Researcher: The target is the calcium/calmodulin-dependent protein kinase II association domain from Pseudomonadota.

Target sequence: MKRNLAERAQQLQGPRYRGARSTLVNWTEAVAAGQIEGILKLYAPDAVLVPTLSNEIVFSEDDRRRYFEFFLSDGVPSCEIKRDEVRIDQQNSTVLIGGIYCFVFPRKSGVEKVPARFLFTFEEFGTRWLITGHHSSRCV

Starting nanobody, with residues counted straight along the chain: EVQLVESGGGLVQAGGSLRLFCAASGFTFNDYAMAWLRQAPGKRREWVALISYDGRTNYADSVKDRFTISRDNAKNTVSLQMNSLKPEDTAIYFCARLLGGFLILWGQGTQVTVSS

This is the structural model for those sequences.
């Protein structure tokens, strides 16, 4: 099903988009601040994280905590969204944002950049939009 | 050529010890975090121990207090001292270069077998 440009433009100005986008921005800020608890609170309790380091699907909060502790152990990077595309499902109040982000890690001799593909899904829980799905894989 | 070469694996009885070594070449070793990963037959690869470029360490809960990761930046080596080994530690152990939890480079691995 295709949506016309005017209808899509209205959706990108609506509360679903703003809610999901705000959570994505908060996620990038929490990562850049090195705040494990700040990152974890953005995920729904049953959120699914599929990282590239192992074949393991990360489902529990404890597993997500260990993943981000590991992720941040090599320094605290900044995270820039380079490109993204958005799909909004108004009937079920869900939003999907997929794209490329780039992590920039400080090194003694400058910076090292890791561009990666991402896919996030978001759902509304009361007054907050939480991440319900997340995949991250390095661009080669 | 960038390479990671693991050694020191073998057969050991439960409760015993082994020390694994990883020789790195072809990149600026001092700039990178290094890790040991392992993979048992039919299981997924899991991380075991991590050492940052400046020497800070982190361990999986299953090996904490039994394994010690260390690095020698002068020799471009990473080591894993494994004590109080259990049959559950049986796996192929891989040395890896990481960045932000992303697996960048890994070796061919060395087999560790712990008999009961």
């Amino acid at each position: 099903m295709k949506r016309n440009l005017a209808e899509r433009a209205q959706q990108l100005q609506g509360p679903r988009y703003r809610g999901a986008r705000s959570t994505l921005v908060n996620w990038t800020e929490a990562v850049a601040a090195g705040q494990i608890e700040g990152i974890l609170k953005l995920y729904a309790p049953d959120a699914v994280l599929v990282p590239t380091l192992s074949n393991e699907i990360v489902f529990s909060e404890d597993d997500r905590r260990r993943y981000f502790e590991f992720f941040l152990s090599d320094g605290v990077p900044s995270c820039e969204i380079k490109r993204d595309e958005v799909r909004i499902d108004q009937q079920n109040s869900t939003v999907l944002i997929g794209g490329i982000y780039c992590f920039v890690f400080p090194r003694k001799s400058g910076v090292e950049k890791v561009p990666a593909r991402f896919l996030f899904t978001f759902e509304e829980f009361g007054t907050r939009w939480l991440i319900t799905g997340h995949h991250s894989s390095r661009c080669v | 050529e960038v390479q990671l070469v693991e050694s020191g694996g073998g057969l050991v009885q439960a409760g015993g010890s082994l020390r694994l070594f990883c020789a790195a070449s072809g990149f600026t070793f001092n700039d990178y975090a290094m890790a040991w990963l392992r993979q048992a037959p039919g299981k997924r690869r899991e991380w075991v121990a991590l050492i940052s470029y400046d020497g800070r360490t982190n361990y999986a809960d299953s090996v904490k207090d039994r394994f010690t990761i260390s690095r020698d930046n002068a020799k471009n080596t990473v080591s894993l001292q494994m004590n109080s080994l259990k049959p559950e530690d049986t796996a192929i152990y891989f040395c890896a270069r990481l960045l932000g939890g992303f697996l960048i480079l890994w070796g061919q691995g060395t087999q560790v077998t712990v008999s009961s």

Modeller: The structures and the effects are both computed: each effect comes from a prediction model's scoring of the interface, and no experiment has confirmed any of them.

Researcher: Take the first CDR loop. What does replacement of aspartate 31 to tyrosine do to the starting nanobody?

Modeller: It is predicted to leave binding about unchanged, so Asp31 stays. In the start, the backbone of Asp31 hydrogen-bonds to target Arg107. Tyr31 loses that and only grazes target Asp74. Elsewhere, the binder's Trp47 and Tyr53 gain packing on target Leu53 and Ser73, while the binder's Asp61 gives up its salt bridge with target Arg66 and ends up near Glu56, a like charge. These gains and losses may roughly cancel.

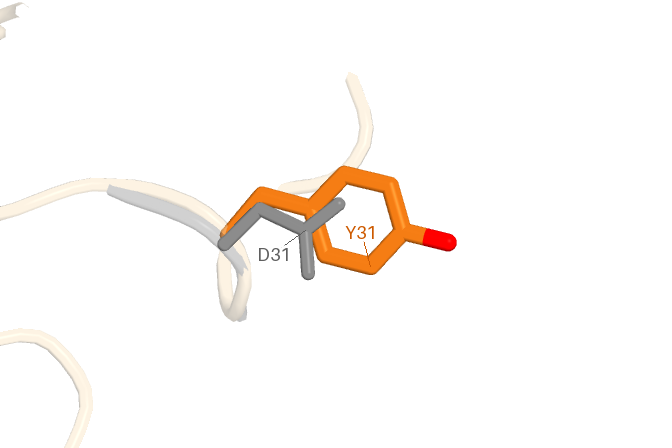
Close-up of aspartate 31 to tyrosine, old side chain gray and new one orange, with the old binder laid onto the new pose; target residues would be blue, but none is close enough to be drawn. Dashes in these pictures mark polar contacts in a single prediction; only those that persist from model to model count as bonds in the text.

Researcher: In the third CDR loop, what about a double mutant: glycine 101 to leucine with isoleucine 104 to proline?

Modeller: The pair is predicted to impair binding, and the start remains the running best. Gly101 lightly touches target Leu53, Phe70 and Phe71, and Ile104 packs against target Arg138. With both replacements, the model finds no placement it trusts, so there are no new contacts to read. Leucine's added bulk or proline's rigidity could be responsible, but the two are not separated here.

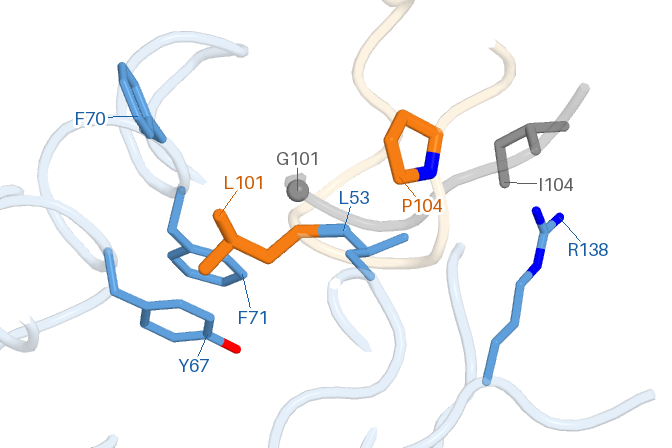
Close-up of glycine 101 to leucine and isoleucine 104 to proline, with target residues Leu53, Tyr67, Phe70, Phe71 and Arg138.

Researcher: And glycine 100 to serine, one position earlier in that loop?

Modeller: Binding is predicted to be impaired, so Gly100 is kept. The glycine sits lightly against target Phe71, Asp74 and Phe105. The serine mutant yields no dependable pose. One inference is that a polar hydroxyl is poorly suited to a spot beside two phenylalanines.

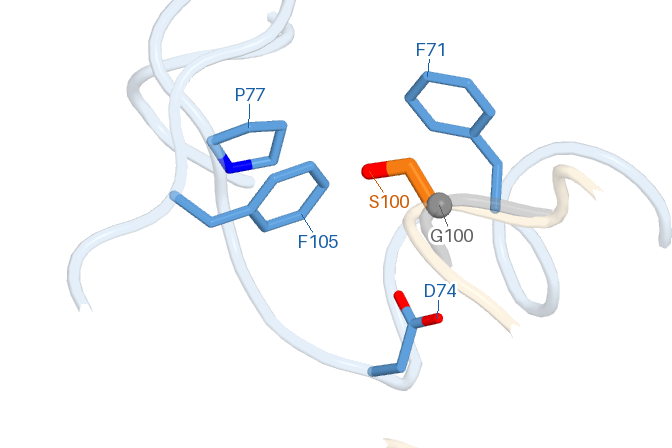
Close-up of glycine 100 to serine, with target residues Phe71, Asp74, Pro77 and Phe105.

Researcher: Phenylalanine 102 is in the same loop. What does replacement to methionine do?

Modeller: This mutant, too, is predicted to impair binding, and Phe102 stays. In the running best, Phe102 packs across target Phe71, Phe103, Val114, Ala116, Ser137 and Arg138. Methionine is also nonpolar, yet its modelled position is too uncertain to interpret. The contacts therefore don't explain the loss.

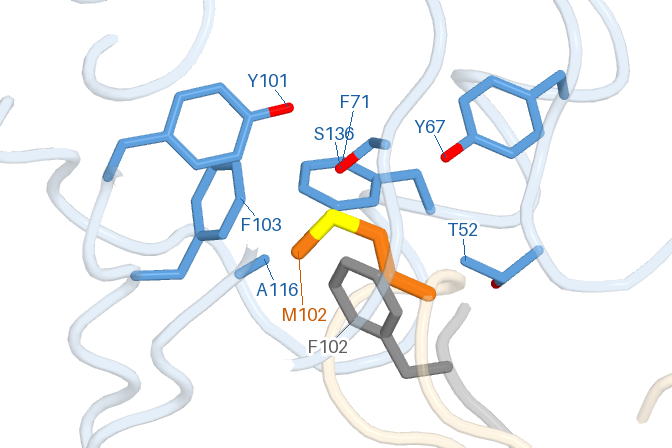
Close-up of phenylalanine 102 to methionine, with target residues Thr52, Tyr67, Phe71, Tyr101, Phe103, Ala116 and Ser136.

Researcher: Back to position 100: glycine to alanine?

Modeller: That replacement is predicted to improve binding, and the alanine mutant becomes the running best. Where glycine made only light contact, Ala100 packs on target Phe71 and Phe105, and its backbone hydrogen-bonds to target Asp74. The small nonpolar methyl group probably suits the two aromatic neighbours. Around it, the binder's Asp31 packs on target Arg107, Ala33 packs on Ser73, and Tyr53 forms a backbone-to-backbone hydrogen bond with Ser73. In exchange, Leu98 loses its packing on Phe70 and Phe102 its packing on Phe103.

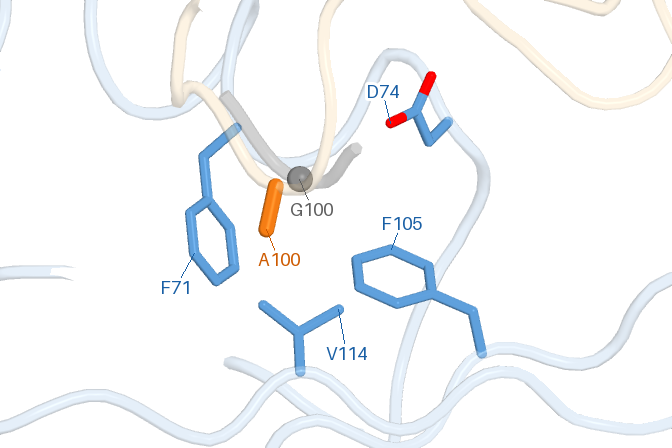
Close-up of glycine 100 to alanine, with target residues Phe71, Asp74, Phe105 and Val114.

Researcher: With Ala100 in place, what about phenylalanine 102 to glutamate?

Modeller: It is predicted to improve binding, so Glu102 is carried forward. Phe102 was packing on target Thr52, Ala116, Ser137 and Arg138. Glu102 keeps Thr52 and Arg138 and adds a salt bridge with Arg138. Opposite charges plausibly make up for the lost nonpolar packing, even though the binder's Tyr32 and Leu99 both lose contact with target Glu112, and Arg44 loses Asn55.

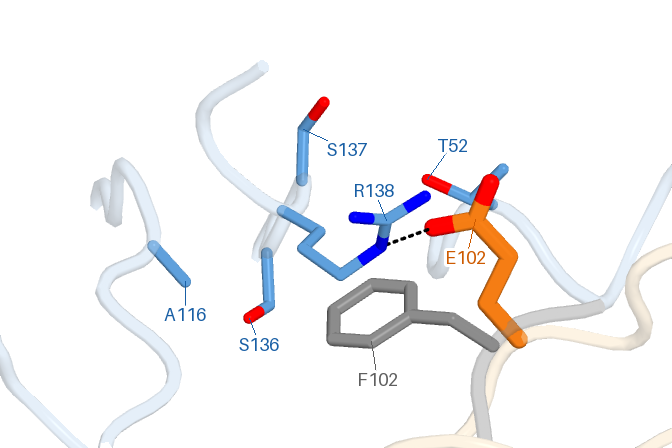
Close-up of phenylalanine 102 to glutamate, with target residues Thr52, Ala116, Ser136, Ser137 and Arg138.

Researcher: Consider two neighbours together: leucine 98 to glycine and leucine 99 to glutamine.

Modeller: The double mutant is predicted to impair binding severely, and both leucines stay. Leu98 packs on target Phe70 and Asp74, and Leu99 on Val114 and Arg138. Gly98 keeps only a slight touch on Asp74, while Gln99 swaps its packing for a hydrogen bond to Glu112. The binder's Trp47 also comes away from Phe70. Losing so much nonpolar surface likely costs more than one hydrogen bond returns, though the pair doesn't show which replacement matters more.

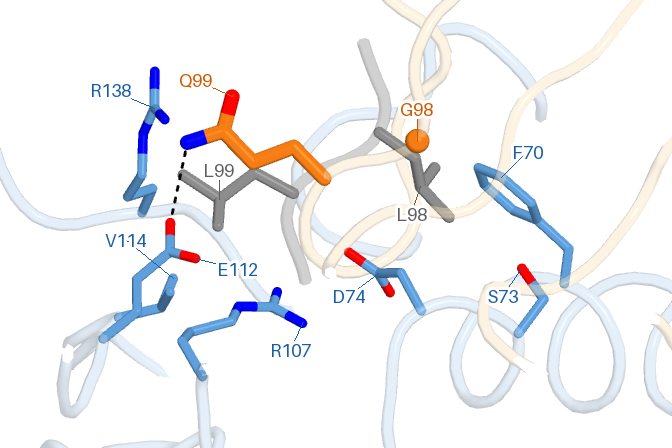
Close-up of leucine 98 to glycine and leucine 99 to glutamine, with target residues Phe70, Ser73, Asp74, Arg107, Glu112, Val114 and Arg138.

Researcher: Then leucine 98 to histidine, alone?

Modeller: Binding is predicted to stay about level, and Leu98 is retained. The histidine side chain hydrogen-bonds to the backbone of target Phe70 and to Ser73 and Asp74, and it packs on Phe71. Meanwhile the binder's Asp31 lets go of target Lys108, and Tyr32 trades Arg107 for Glu112. New polar contacts may simply be offsetting what is lost.

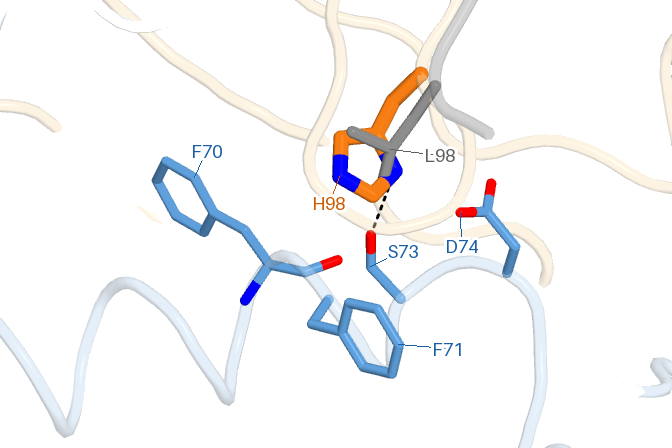
Close-up of leucine 98 to histidine, with target residues Phe70, Phe71, Ser73 and Asp74.

Researcher: Moving to the second CDR loop, what does asparagine 58 to tyrosine do?

Modeller: This one is predicted to improve binding, and Tyr58 joins the running best. Asn58 packs on target Phe70; Tyr58 packs on the neighbouring Glu69 instead. The larger aromatic side chain may simply offer more surface to this helix, but one exchanged contact is thin evidence for the gain.

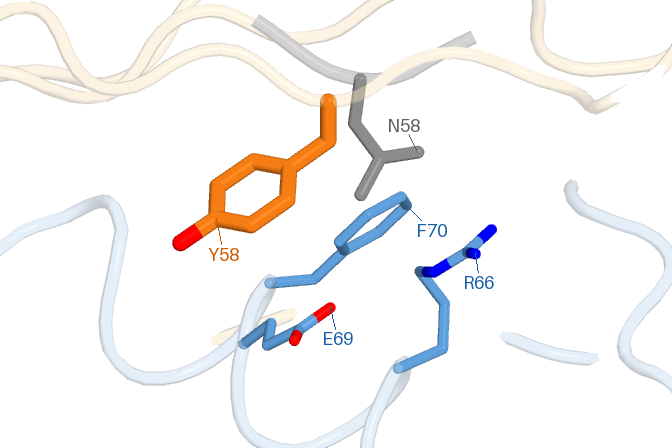
Close-up of asparagine 58 to tyrosine, with target residues Arg66, Glu69 and Phe70.

Researcher: What if alanine 100 goes to isoleucine while glycine 101 goes to alanine?

Modeller: No real change in binding is predicted, so Ala100 and Gly101 remain. Ile100 reaches further than alanine, packing on target Phe71, Phe103, Phe105, Val114 and Arg138, and Ala101 packs on Tyr67, Phe70 and Phe71. Against that, the binder's Asp31 loses Lys108 and Arg44 loses its hydrogen bond to the backbone of Asn55. The extra nonpolar contact may be paid for by those losses.

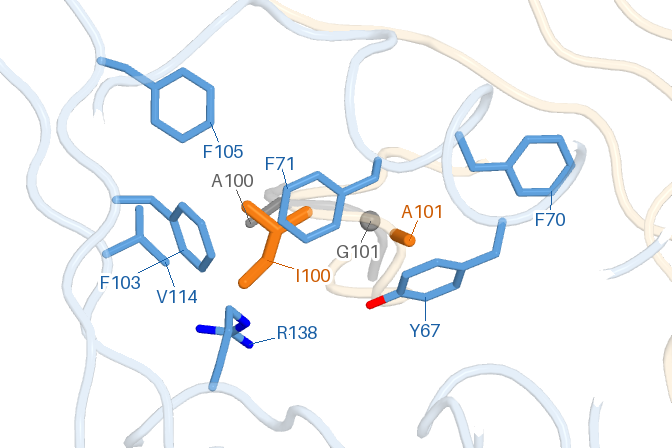
Close-up of alanine 100 to isoleucine and glycine 101 to alanine, with target residues Tyr67, Phe70, Phe71, Phe103, Phe105, Val114 and Arg138.

Researcher: And leucine 103 to phenylalanine?

Modeller: It is predicted to bind about as well as the running best, which keeps Leu103. Leucine packs on target Leu53, Glu56 and Ile57; phenylalanine holds Leu53 and picks up Phe70 in place of the other two. Both side chains are nonpolar, which may be why they are interchangeable here.

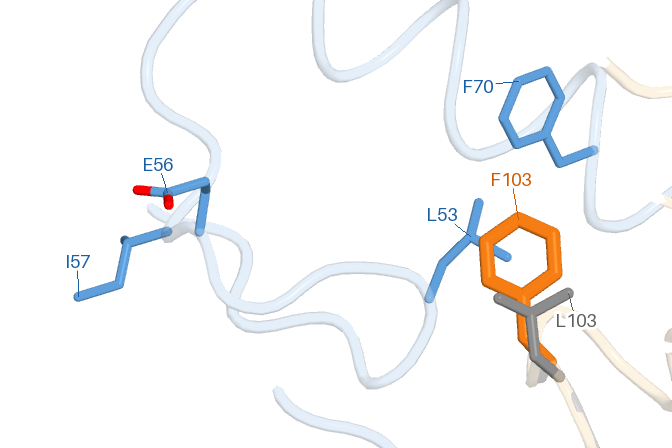
Close-up of leucine 103 to phenylalanine, with target residues Leu53, Glu56, Ile57 and Phe70.

Researcher: Now that Tyr58 is present, does leucine 98 to histidine behave differently?

Modeller: No, the prediction is again for roughly equal binding, and Leu98 stays. His98 packs on target Phe70 and Phe71 and hydrogen-bonds to the Phe70 backbone and to Asp74. The binder's Asp31 gains a salt bridge with target Arg107 but loses Lys108, and Leu99 gains Asp74 and Phe105. The added contacts don't explain why there is no net benefit.

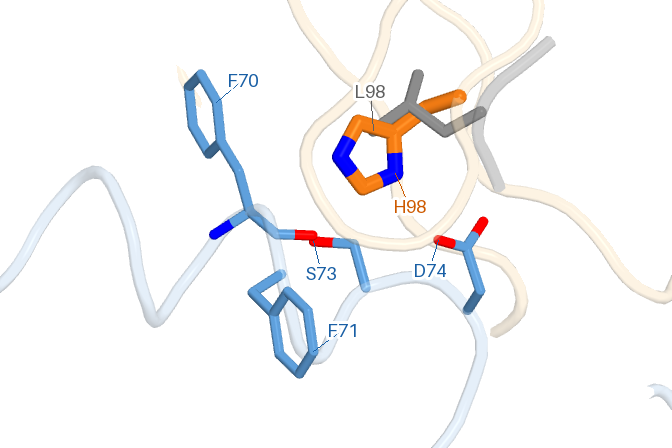
Close-up of leucine 98 to histidine beside Tyr58, with target residues Phe70, Phe71, Ser73 and Asp74.

Researcher: What about a charge at position 100, alanine to lysine?

Modeller: That is predicted to impair binding badly, and Ala100 is kept. Alanine packs between target Phe71 and Phe105, whereas the lysine mutant has no pose worth interpreting. A long, charged side chain is probably a poor match for that nonpolar setting.

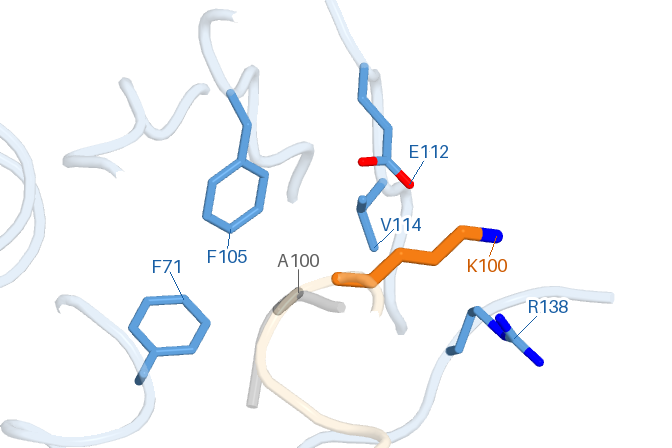
Close-up of alanine 100 to lysine, with target residues Phe71, Phe105, Glu112, Val114 and Arg138.

Researcher: And lysine in the first CDR loop, replacing alanine 33?

Modeller: Here as well, binding is predicted to be strongly impaired, so Ala33 remains. It packs on target Ser73, and its backbone hydrogen-bonds to Asp74. With lysine, the predicted complex is no longer reliable. Size is the likelier problem, since a positive charge near Asp74 should not be unwelcome in itself.

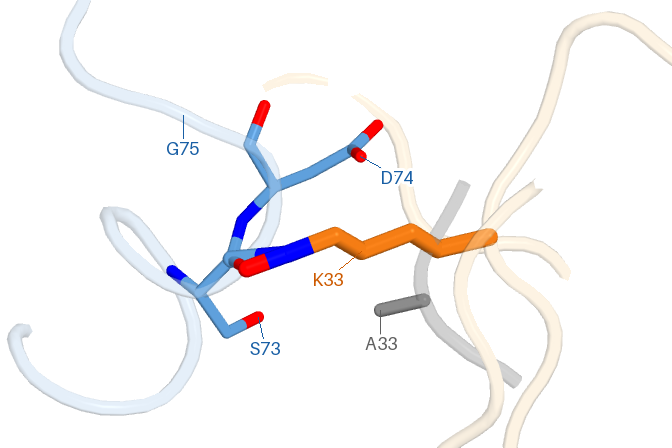
Close-up of alanine 33 to lysine, with target residues Ser73, Asp74 and Gly75.

Researcher: Consider leucine 98 to histidine combined with isoleucine 104 to aspartate.

Modeller: Together they are predicted to improve binding, and both are carried forward. His98 again hydrogen-bonds to the Phe70 backbone and to Asp74 while packing on Phe70. Ile104 barely met target Arg138; Asp104 forms a salt bridge with it. Histidine alone made no difference in this same background, so the opposite charge at 104 probably matters, either by itself or in partnership with His98.

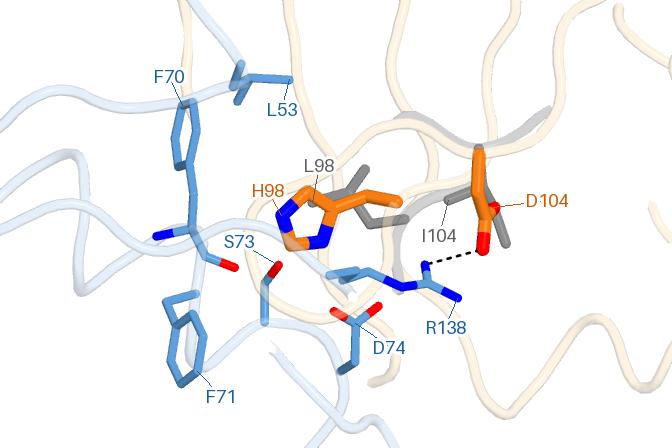
Close-up of leucine 98 to histidine and isoleucine 104 to aspartate, with target residues Leu53, Phe70, Phe71, Ser73, Asp74 and Arg138.

Researcher: Which design is the overall best, then?

Modeller: This last mutant, with Tyr58, His98, Ala100, Glu102 and Asp104. It is predicted to bind far better than the start.

Final nanobody: EVQLVESGGGLVQAGGSLRLFCAASGFTFNDYAMAWLRQAPGKRREWVALISYDGRTYYADSVKDRFTISRDNAKNTVSLQMNSLKPEDTAIYFCARHLAGELDLWGQGTQVTVSS

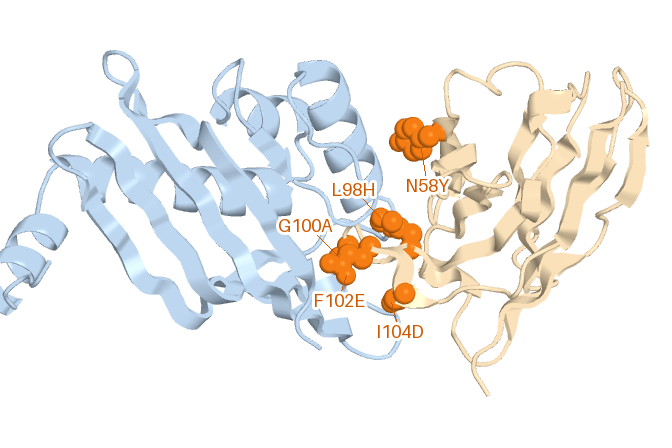
The whole final complex, target pale blue and binder pale orange, with the side chains that differ from the start as orange spheres.

Researcher: What does this target want from a binder?

Modeller: The predictions favor a nonpolar core with acidic side chains at its edge. Position 100 sits by target Phe71 and Phe105 and favors a small nonpolar residue: alanine beats glycine, while serine and especially lysine do poorly. Isoleucine is tolerated there, at least alongside Ala101. Position 103, against Leu53, accepts leucine or phenylalanine.

Near Arg138, acids are favored: glutamate at 102, and aspartate at 104, though the latter was only seen with His98. Methionine at 102 is disfavored. At 58, tyrosine is preferred to asparagine beside Glu69 and Phe70. At 98, leucine and histidine are equivalent on their own, and either can meet Phe70.

Position 33, close to Ser73 and Asp74, should stay small; lysine is strongly disfavored. Stripping the side chain at 98 while making 99 polar is also best avoided, as is leucine at 101 together with proline at 104, though neither pair reveals which member does the harm.